Mutations in a nanobody designed against an RNHCP domain-containing protein

The target was an RNHCP domain-containing protein from Syntrophomonadaceae, possibly a single domain of it. Its site combined helical and loop surfaces bearing aromatic and charged side chains.

Target sequence: MLKPEGVKLSIQCPACKRSSEEYSWTMKTAAMFSIGEDTCPGVLQVMLATLDGEGEYFDGYRMVCPRCHNGVNFDEIQLPAEEEIRAYAEAAGEEYRNLWL

Starting nanobody: EVQLVESGGGLVQPGGSLRLSCAASDYTISRFNVGWYRQAPGKGREFVAAISRRGRPKYADSVKGRFTISRDNSKNTVYLQMNSLRAEDTAVYYCAARDPDDFHSLYWGQGTQVTVSS

The two are predicted to dock like this:
């Protein structure tokens, strides 16, 4: 099981204003956009790259809200606090941090 | 629309080297993050390496230390230097550009065959 247990990180949808956990955003996004064989990275990976000043590779990354199903650009979301993202990433583990679907 | 042309493939012995090139049809390659993917017979297409617009590389674990990706924007070209080649590297290699406004849109080249055999 890849889902991080005992922790979650909430992301508010800029369209419907509802919040959902990062895992749900990642799974819905990959379901929409993956064309197979590790072509769609998880949302956590994009957040970490952005915090580390390495987000350029992910320019144009779009996400799909698991509640309203609207596509949103990653640049439109309010990032959670850096400390919250990094604590979530540590708890989620290396395999999940590097997930491509 | 970007058109990409791969070249540099061929037949090489195990332990050998090849350099692949991915040339864009115009002067726009500097606007894209560019990656290499490969597809062996009977398998799906897999990520090999990518280079960001600012030159930051990323590699699949299976090629790290053996392959080097680079870009030369003045020549509108991205290169994949492949060293210490193994039979498992045999595949058609494709370059792909990722749209700077839509990460999920990939523009693919036609592919170049790499065969590693005695």
């Amino acid at each position: 099981m890849l889902k991080p247990e005992g922790v979650k990180l909430s992301i508010q949808c800029p369209a419907c204003k509802r919040s959902s956990e990062e895992y749900s955003w990642t799974m819905k996004t990959a379901a929409m956009f993956s064309i197979g064989e590790d072509t769609c990275p998880g949302v956590l990976q994009v957040m970490l790259a952005t915090l580390d000043g390495e987000g350029e590779y992910f320019d144009g990354y779009r996400m799909v809200c698991p509640r309203c199903h609207n596509g949103v650009n990653f640049d439109e979301i309010q990032l959670p606090a850096e400390e919250e993202i990094r604590a979530y990433a540590e708890a989620a583990g290396e395999e999940y941090r590097n997930l491509w679907l | 629309e970007v058109q990409l042309v791969e070249s540099g493939g061929g037949l090489v012995q195990p332990g050998g080297s090849l350099r692949l090139s991915c040339a864009a049809s115009d002067y726009t390659i500097s606007r894209f993050n560019v990656g290499w993917y490969r597809q062996a017979p009977g398998k799906g297409r897999e990520f090999v390496a990518a280079i960001s617009r600012r030159g930051r590389p990323k590699y699949a674990d299976s090629v790290k230390g053996r392959f080097t990706i680079s870009r030369d924007n003045s020549k509108n070209t991205v290169y994949l230097q492949m060293n210490s080649l193994r039979a498992e590297d045999t595949a058609v290699y494709y370059c792909a550009a990722r749209d700077p406004d839509d990460f999920h849109s990939l523009y693919w080249g036609q592919g170049t065959q790499v065969t590693v055999s005695s």

Numbering is sequential along each chain. Initially, the binder's CDR1 and CDR2 met target Glu54, Glu56, Tyr57 and Asp59, while its CDR3 lay against target Phe33, Pro41, Tyr57, Phe58, Gly60, Tyr61, Arg62 and Trp100. All structures and binding changes below were computed, not observed. Each mutant was compared with the parent sequence, the best binder design up to that point.

(1) For p.Arg56Leu/p.His104Tyr, binding was expected to be far stronger than the parent's. In CDR2, Leu56 kept arginine's packing on target Glu54 and added packing and a backbone hydrogen bond with target Tyr57, which also gained backbone bonds from binder residues 50–52. In CDR3, Tyr104 preserved histidine's contacts with target Phe33, Tyr61 and Arg62. Tighter CDR2 engagement may have outweighed losing binder Asp102's salt bridge and one hydrogen bond from binder Asn33. Both mutations were carried forward.

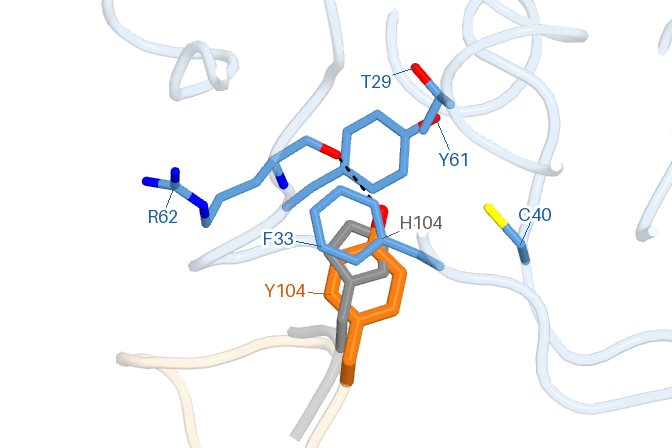
p.His104Tyr beside target Phe33, Tyr61 and Arg62, with the old side chain gray, the new orange and target residues blue. Here and below, any dashes link polar atoms that lie close in one sampled model; the description keeps to bonds found in a majority of the models.

(2) Judged against the parent, p.Phe103Met/p.Tyr104Pro had a far looser predicted hold, with no reliable placement. Phe103 had nestled among target Pro41, Phe58, Gly60, Tyr61 and Trp100. Removing both CDR3 rings probably cost substantial packing, and proline also restricts the backbone. The parent was retained.

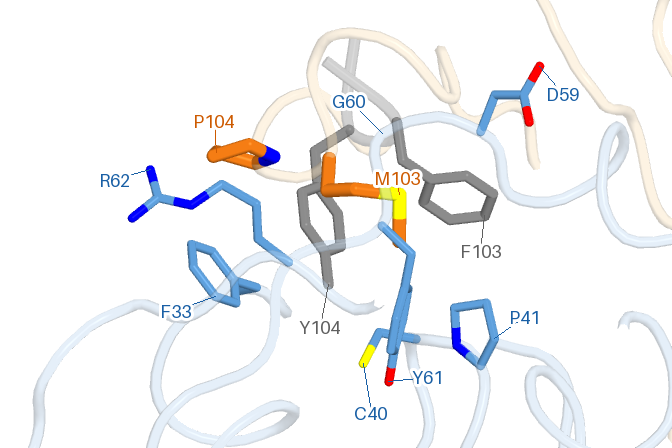
p.Phe103Met/p.Tyr104Pro near target Phe33, Pro41, Tyr61 and Arg62.

(3) The p.Ile51Met/p.Arg53His/p.Leu56Arg/p.Pro100Ser mutant was predicted to show stronger binding. His53 replaced a salt bridge to target Asp59 with a hydrogen bond. Arg56 kept the backbone bond to target Tyr57 but lost leucine's packing, while Met51 lost isoleucine's bond to that residue and binder Asn33 regained its own. Ser100 maintained the backbone bond to target Gly60. These exchanges did not clearly explain the gain. This became the parent sequence.

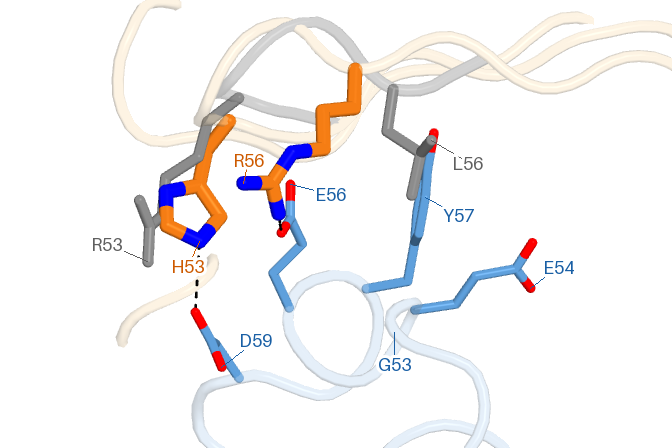
p.Leu56Arg and p.Arg53His near target Glu54, Glu56, Tyr57 and Asp59.

(4) In the model, p.Ala50Asp/p.Arg54Tyr/p.Asp101Gln/p.Asp102Trp was a far worse binder and could not be positioned with confidence. Ala50 had packed against target Tyr57, where a partly buried charge would plausibly be costly. Arg54 had rested on target Glu56, while both aspartates only grazed target Gly60. The parent stood.

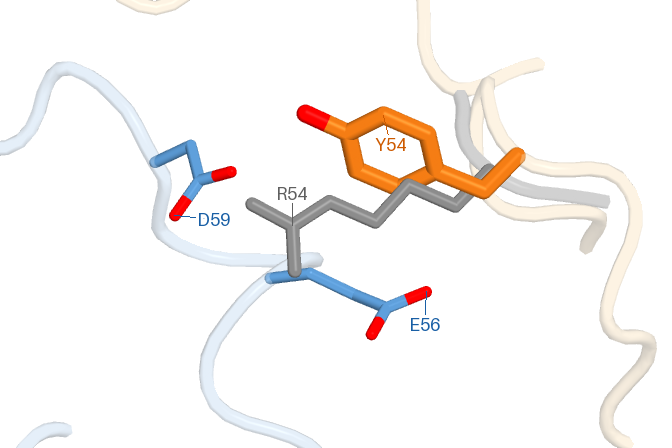
p.Arg54Tyr near target Glu56 and Asp59, overlaid on the parent's pose.

(5) For p.Ala50Leu/p.Ser52Arg/p.Pro57Met/p.Lys58Arg, much weaker binding was expected, and its orientation was uncertain. Binder Ala50, Ser52 and Lys58 had all packed on target Tyr57, with Pro57 at the margin. Larger side chains may have crowded this ring. None was kept.

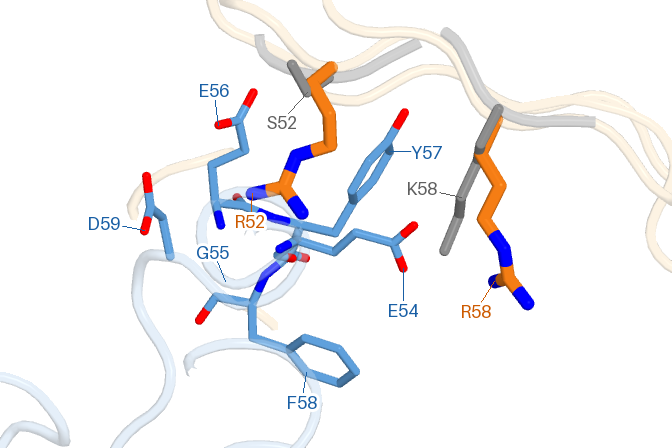
p.Ser52Arg and p.Lys58Arg near target Glu56 and Tyr57, overlaid on the parent's pose.

(6) Relative to the parent, the modelled hold of p.Ser52Glu/p.Arg98Met was far looser, without a dependable complex. Ser52 had hydrogen-bonded to target Glu56, which glutamate might instead repel. Arg98 in CDR3 had only brushed target Tyr57 and Trp100, though it could have supported the loop. Both mutations were dropped.

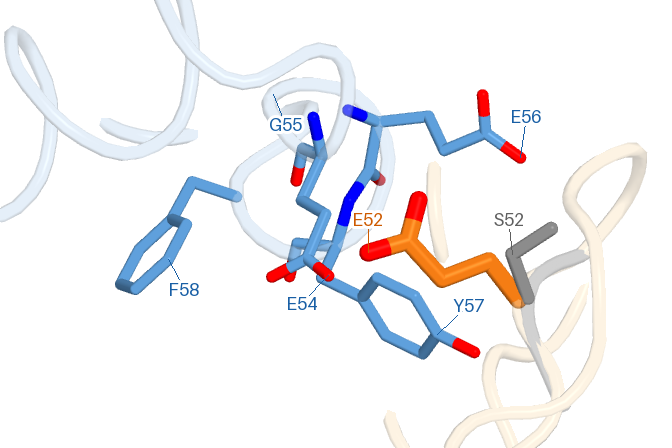
p.Ser52Glu near target Glu56 and Tyr57, overlaid on the parent's pose.

(7) The p.Ser100Arg/p.Tyr104Ile mutant was predicted to bind much more weakly, its placement unresolved. Ser100 had bonded to target Gly60 through the backbone, which bulky arginine might disturb. Isoleucine lacked the flat ring that Tyr104 laid against target Phe33, Tyr61 and Arg62. The parent was unchanged.

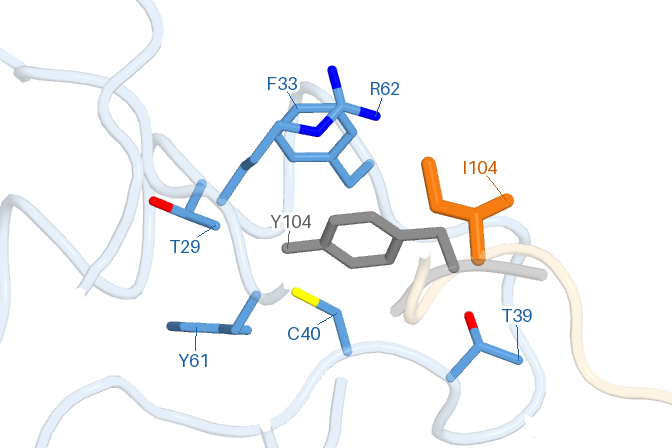
p.Tyr104Ile near target Phe33, Tyr61 and Arg62, overlaid on the parent's pose.

(8) Against this target, p.Arg54Pro/p.Tyr104Thr was computed to be a far poorer binder, with no trustworthy arrangement. Proline removed the long side chain resting on target Glu56 and may have distorted CDR2. Threonine was probably too short to replace tyrosine's packing. Neither was adopted.

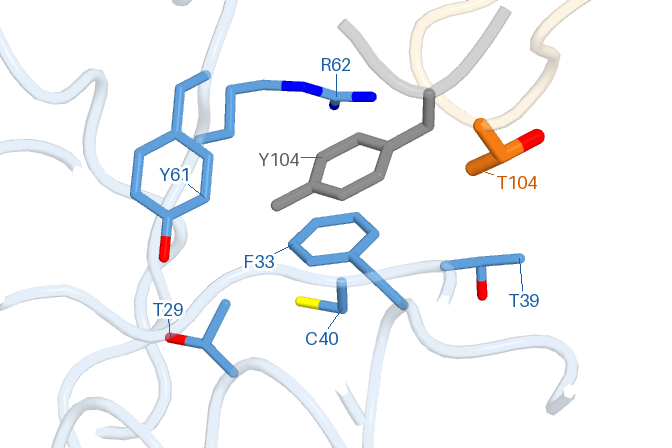
p.Tyr104Thr near target Phe33, Tyr61 and Arg62, overlaid on the parent's pose.

(9) For p.Lys58Tyr/p.Tyr104Val, expected binding fell far below the parent's, and the docking was uncertain. A rigid ring replaced the flexible lysine lying on target Tyr57, while small, branched valine presumably covered less of target Phe33 and Tyr61 than tyrosine had. The parent remained.

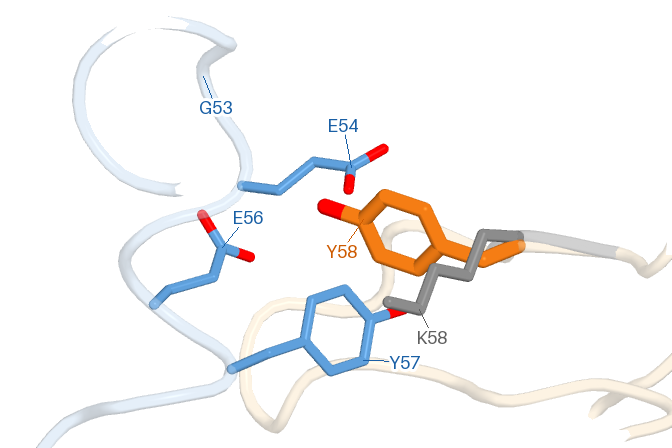
p.Lys58Tyr near target Glu54, Glu56 and Tyr57, overlaid on the parent's pose.

(10) Compared with the parent, p.Met51Tyr/p.Ser52Val/p.Lys58Leu/p.Tyr104Trp had a much looser predicted grip and no convincing binding geometry. Valine lacked Ser52's hydroxyl for bonding to target Glu56, and positions 51 and 58 also bordered target Tyr57. Tryptophan kept position 104 aromatic but may have been too bulky. All were discarded.

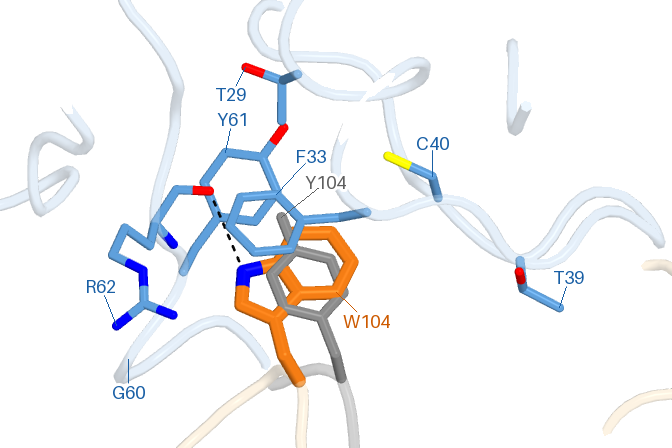
p.Tyr104Trp near target Phe33, Tyr61 and Arg62.

(11) The p.His53Gln/p.Arg56Tyr mutant was predicted to show far weaker binding and was not reliably placed. His53 had hydrogen-bonded to target Asp59, and Arg56 had made a backbone bond to target Tyr57. Glutamine and tyrosine could in principle do likewise, so the contacts left the loss unexplained. The parent was kept.

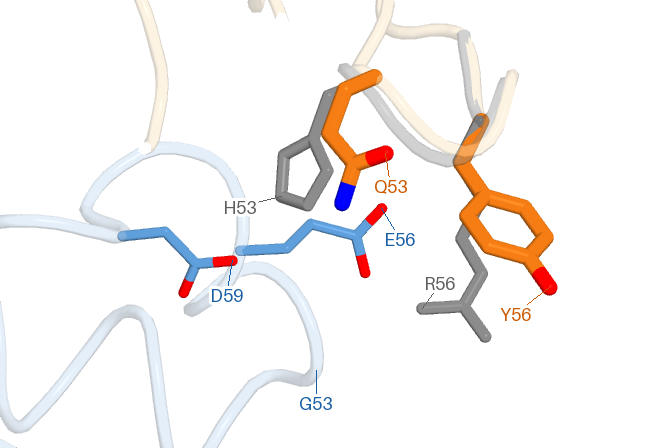
p.Arg56Tyr and p.His53Gln near target Gly53, Glu56 and Asp59, overlaid on the parent's pose.

(12) By prediction, p.Arg54Lys/p.Asp102Phe was a better binder than the parent. Lys54 preserved the positive charge and packing at target Glu56. Whereas Asp102 had scarcely reached target Gly60, Phe102 packed on target Phe33, and binder Tyr104 additionally met target Cys40. The extended hydrophobic contact probably helped, although neither mutation was tested alone. Both entered the parent sequence.

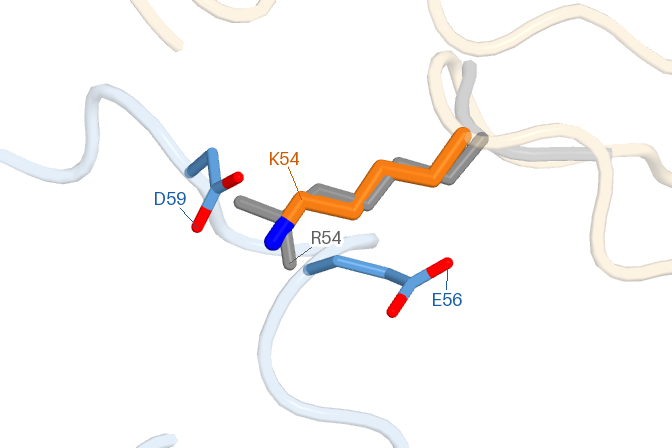
p.Arg54Lys beside target Glu56 and Asp59.

(13) For p.Ser52Trp/p.Phe103Trp, far weaker binding was expected, with no credible complex. Ser52 had fitted against target Glu56 and Tyr57, and Phe103 among target Pro41, Phe58, Tyr61 and Trp100. Tryptophan may have overfilled either space. Neither mutation was retained.

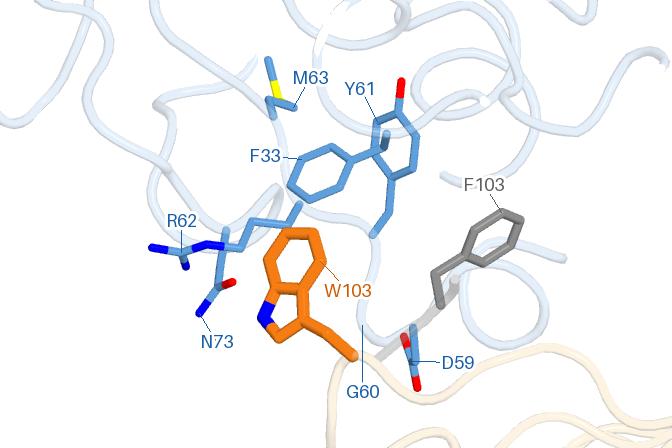
p.Phe103Trp near target Gly60, Tyr61 and Arg62, overlaid on the parent's pose.

(14) Set against the parent, the computed hold of p.Phe102Trp/p.Tyr104Thr was far looser and its position doubtful. Both original rings had packed on target Phe33. Enlarging one apparently could not compensate for removing the other, which also touched target Cys40, Tyr61 and Arg62. The parent stood.

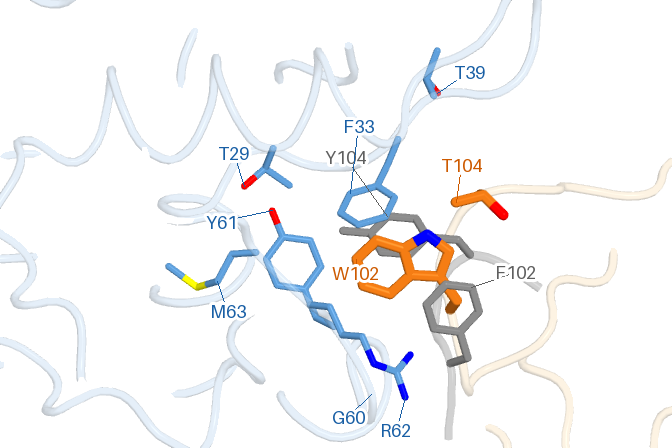
p.Tyr104Thr and p.Phe102Trp near target Phe33, Tyr61 and Arg62.

(15) The p.Ser52Tyr/p.Arg98Lys mutant was predicted to bind far more weakly, without a well-defined orientation. Lysine conserved the charge at a peripheral position, making tyrosine the likelier cause: its hydroxyl came on a ring probably too large for serine's place beside target Glu56 and Tyr57. Both mutations were set aside.

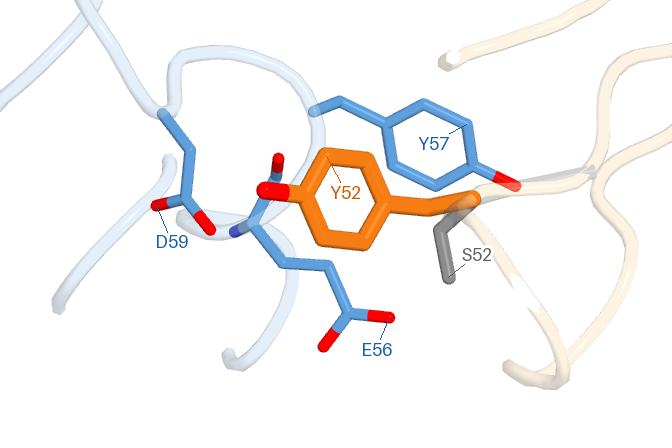
p.Ser52Tyr near target Glu56, Tyr57 and Asp59, overlaid on the parent's pose.

(16) As modelled, p.Asn33Leu/p.Met51Leu/p.Ser100Asn/p.Tyr104Trp was a much worse binder, with an uncertain interface. Leucine lacked the amide with which binder Asn33 could bond to the backbone of target Glu56 and Tyr57. Met51 had contributed little contact, but the other mutations may have disturbed CDR3 at target Gly60 and Tyr61. The parent was retained.

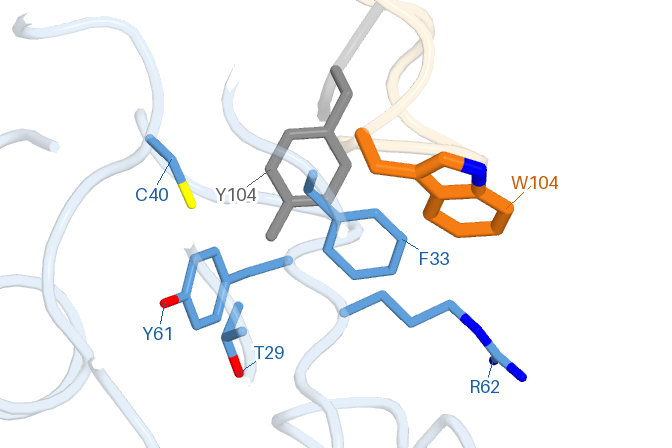
p.Tyr104Trp near target Phe33, Cys40, Tyr61 and Arg62.

The best design overall was mutant 12, with a confidently modelled interface and far stronger predicted binding than the starting nanobody. It carried p.Ile51Met/p.Arg53His/p.Arg54Lys/p.Pro100Ser/p.Asp102Phe/p.His104Tyr.

Final sequence: EVQLVESGGGLVQPGGSLRLSCAASDYTISRFNVGWYRQAPGKGREFVAAMSHKGRPKYADSVKGRFTISRDNSKNTVYLQMNSLRAEDTAVYYCAARDSDFFYSLYWGQGTQVTVSS

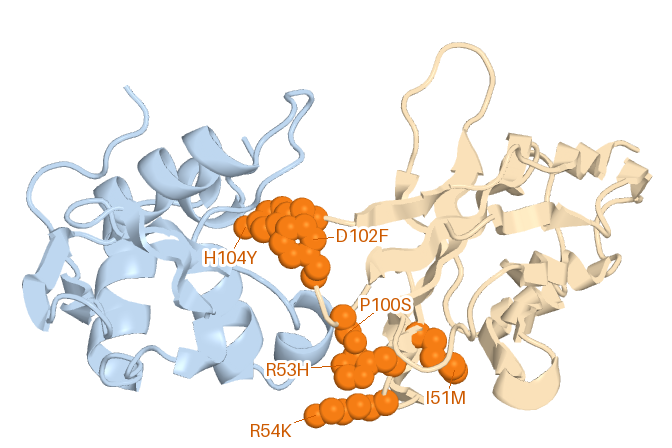
The final complex, with the target pale blue, the binder pale orange and side chains differing from the start as orange spheres.

The predictions favored two contact regions. Around target Glu56 and Tyr57, they favored small binder residues at 50 and 52, hydrogen bonding from Asn33 and Ser52, and Lys58 alongside. Binder His53 suited target Asp59, a basic residue at 54 suited target Glu56, and position 56 accepted arginine or leucine. In CDR3, they favored Phe102 against target Phe33, Phe103 in the hydrophobic pocket and Tyr104 across target Phe33, Cys40, Tyr61 and Arg62, with backbone bonds from binder positions 100 and 103 to target Gly60. They disfavored larger or charged residues at binder positions 50 and 52, replacement of Phe103, and nonaromatic residues or tryptophan at 104. Because every mutant combined mutations, these individual preferences remained inferences.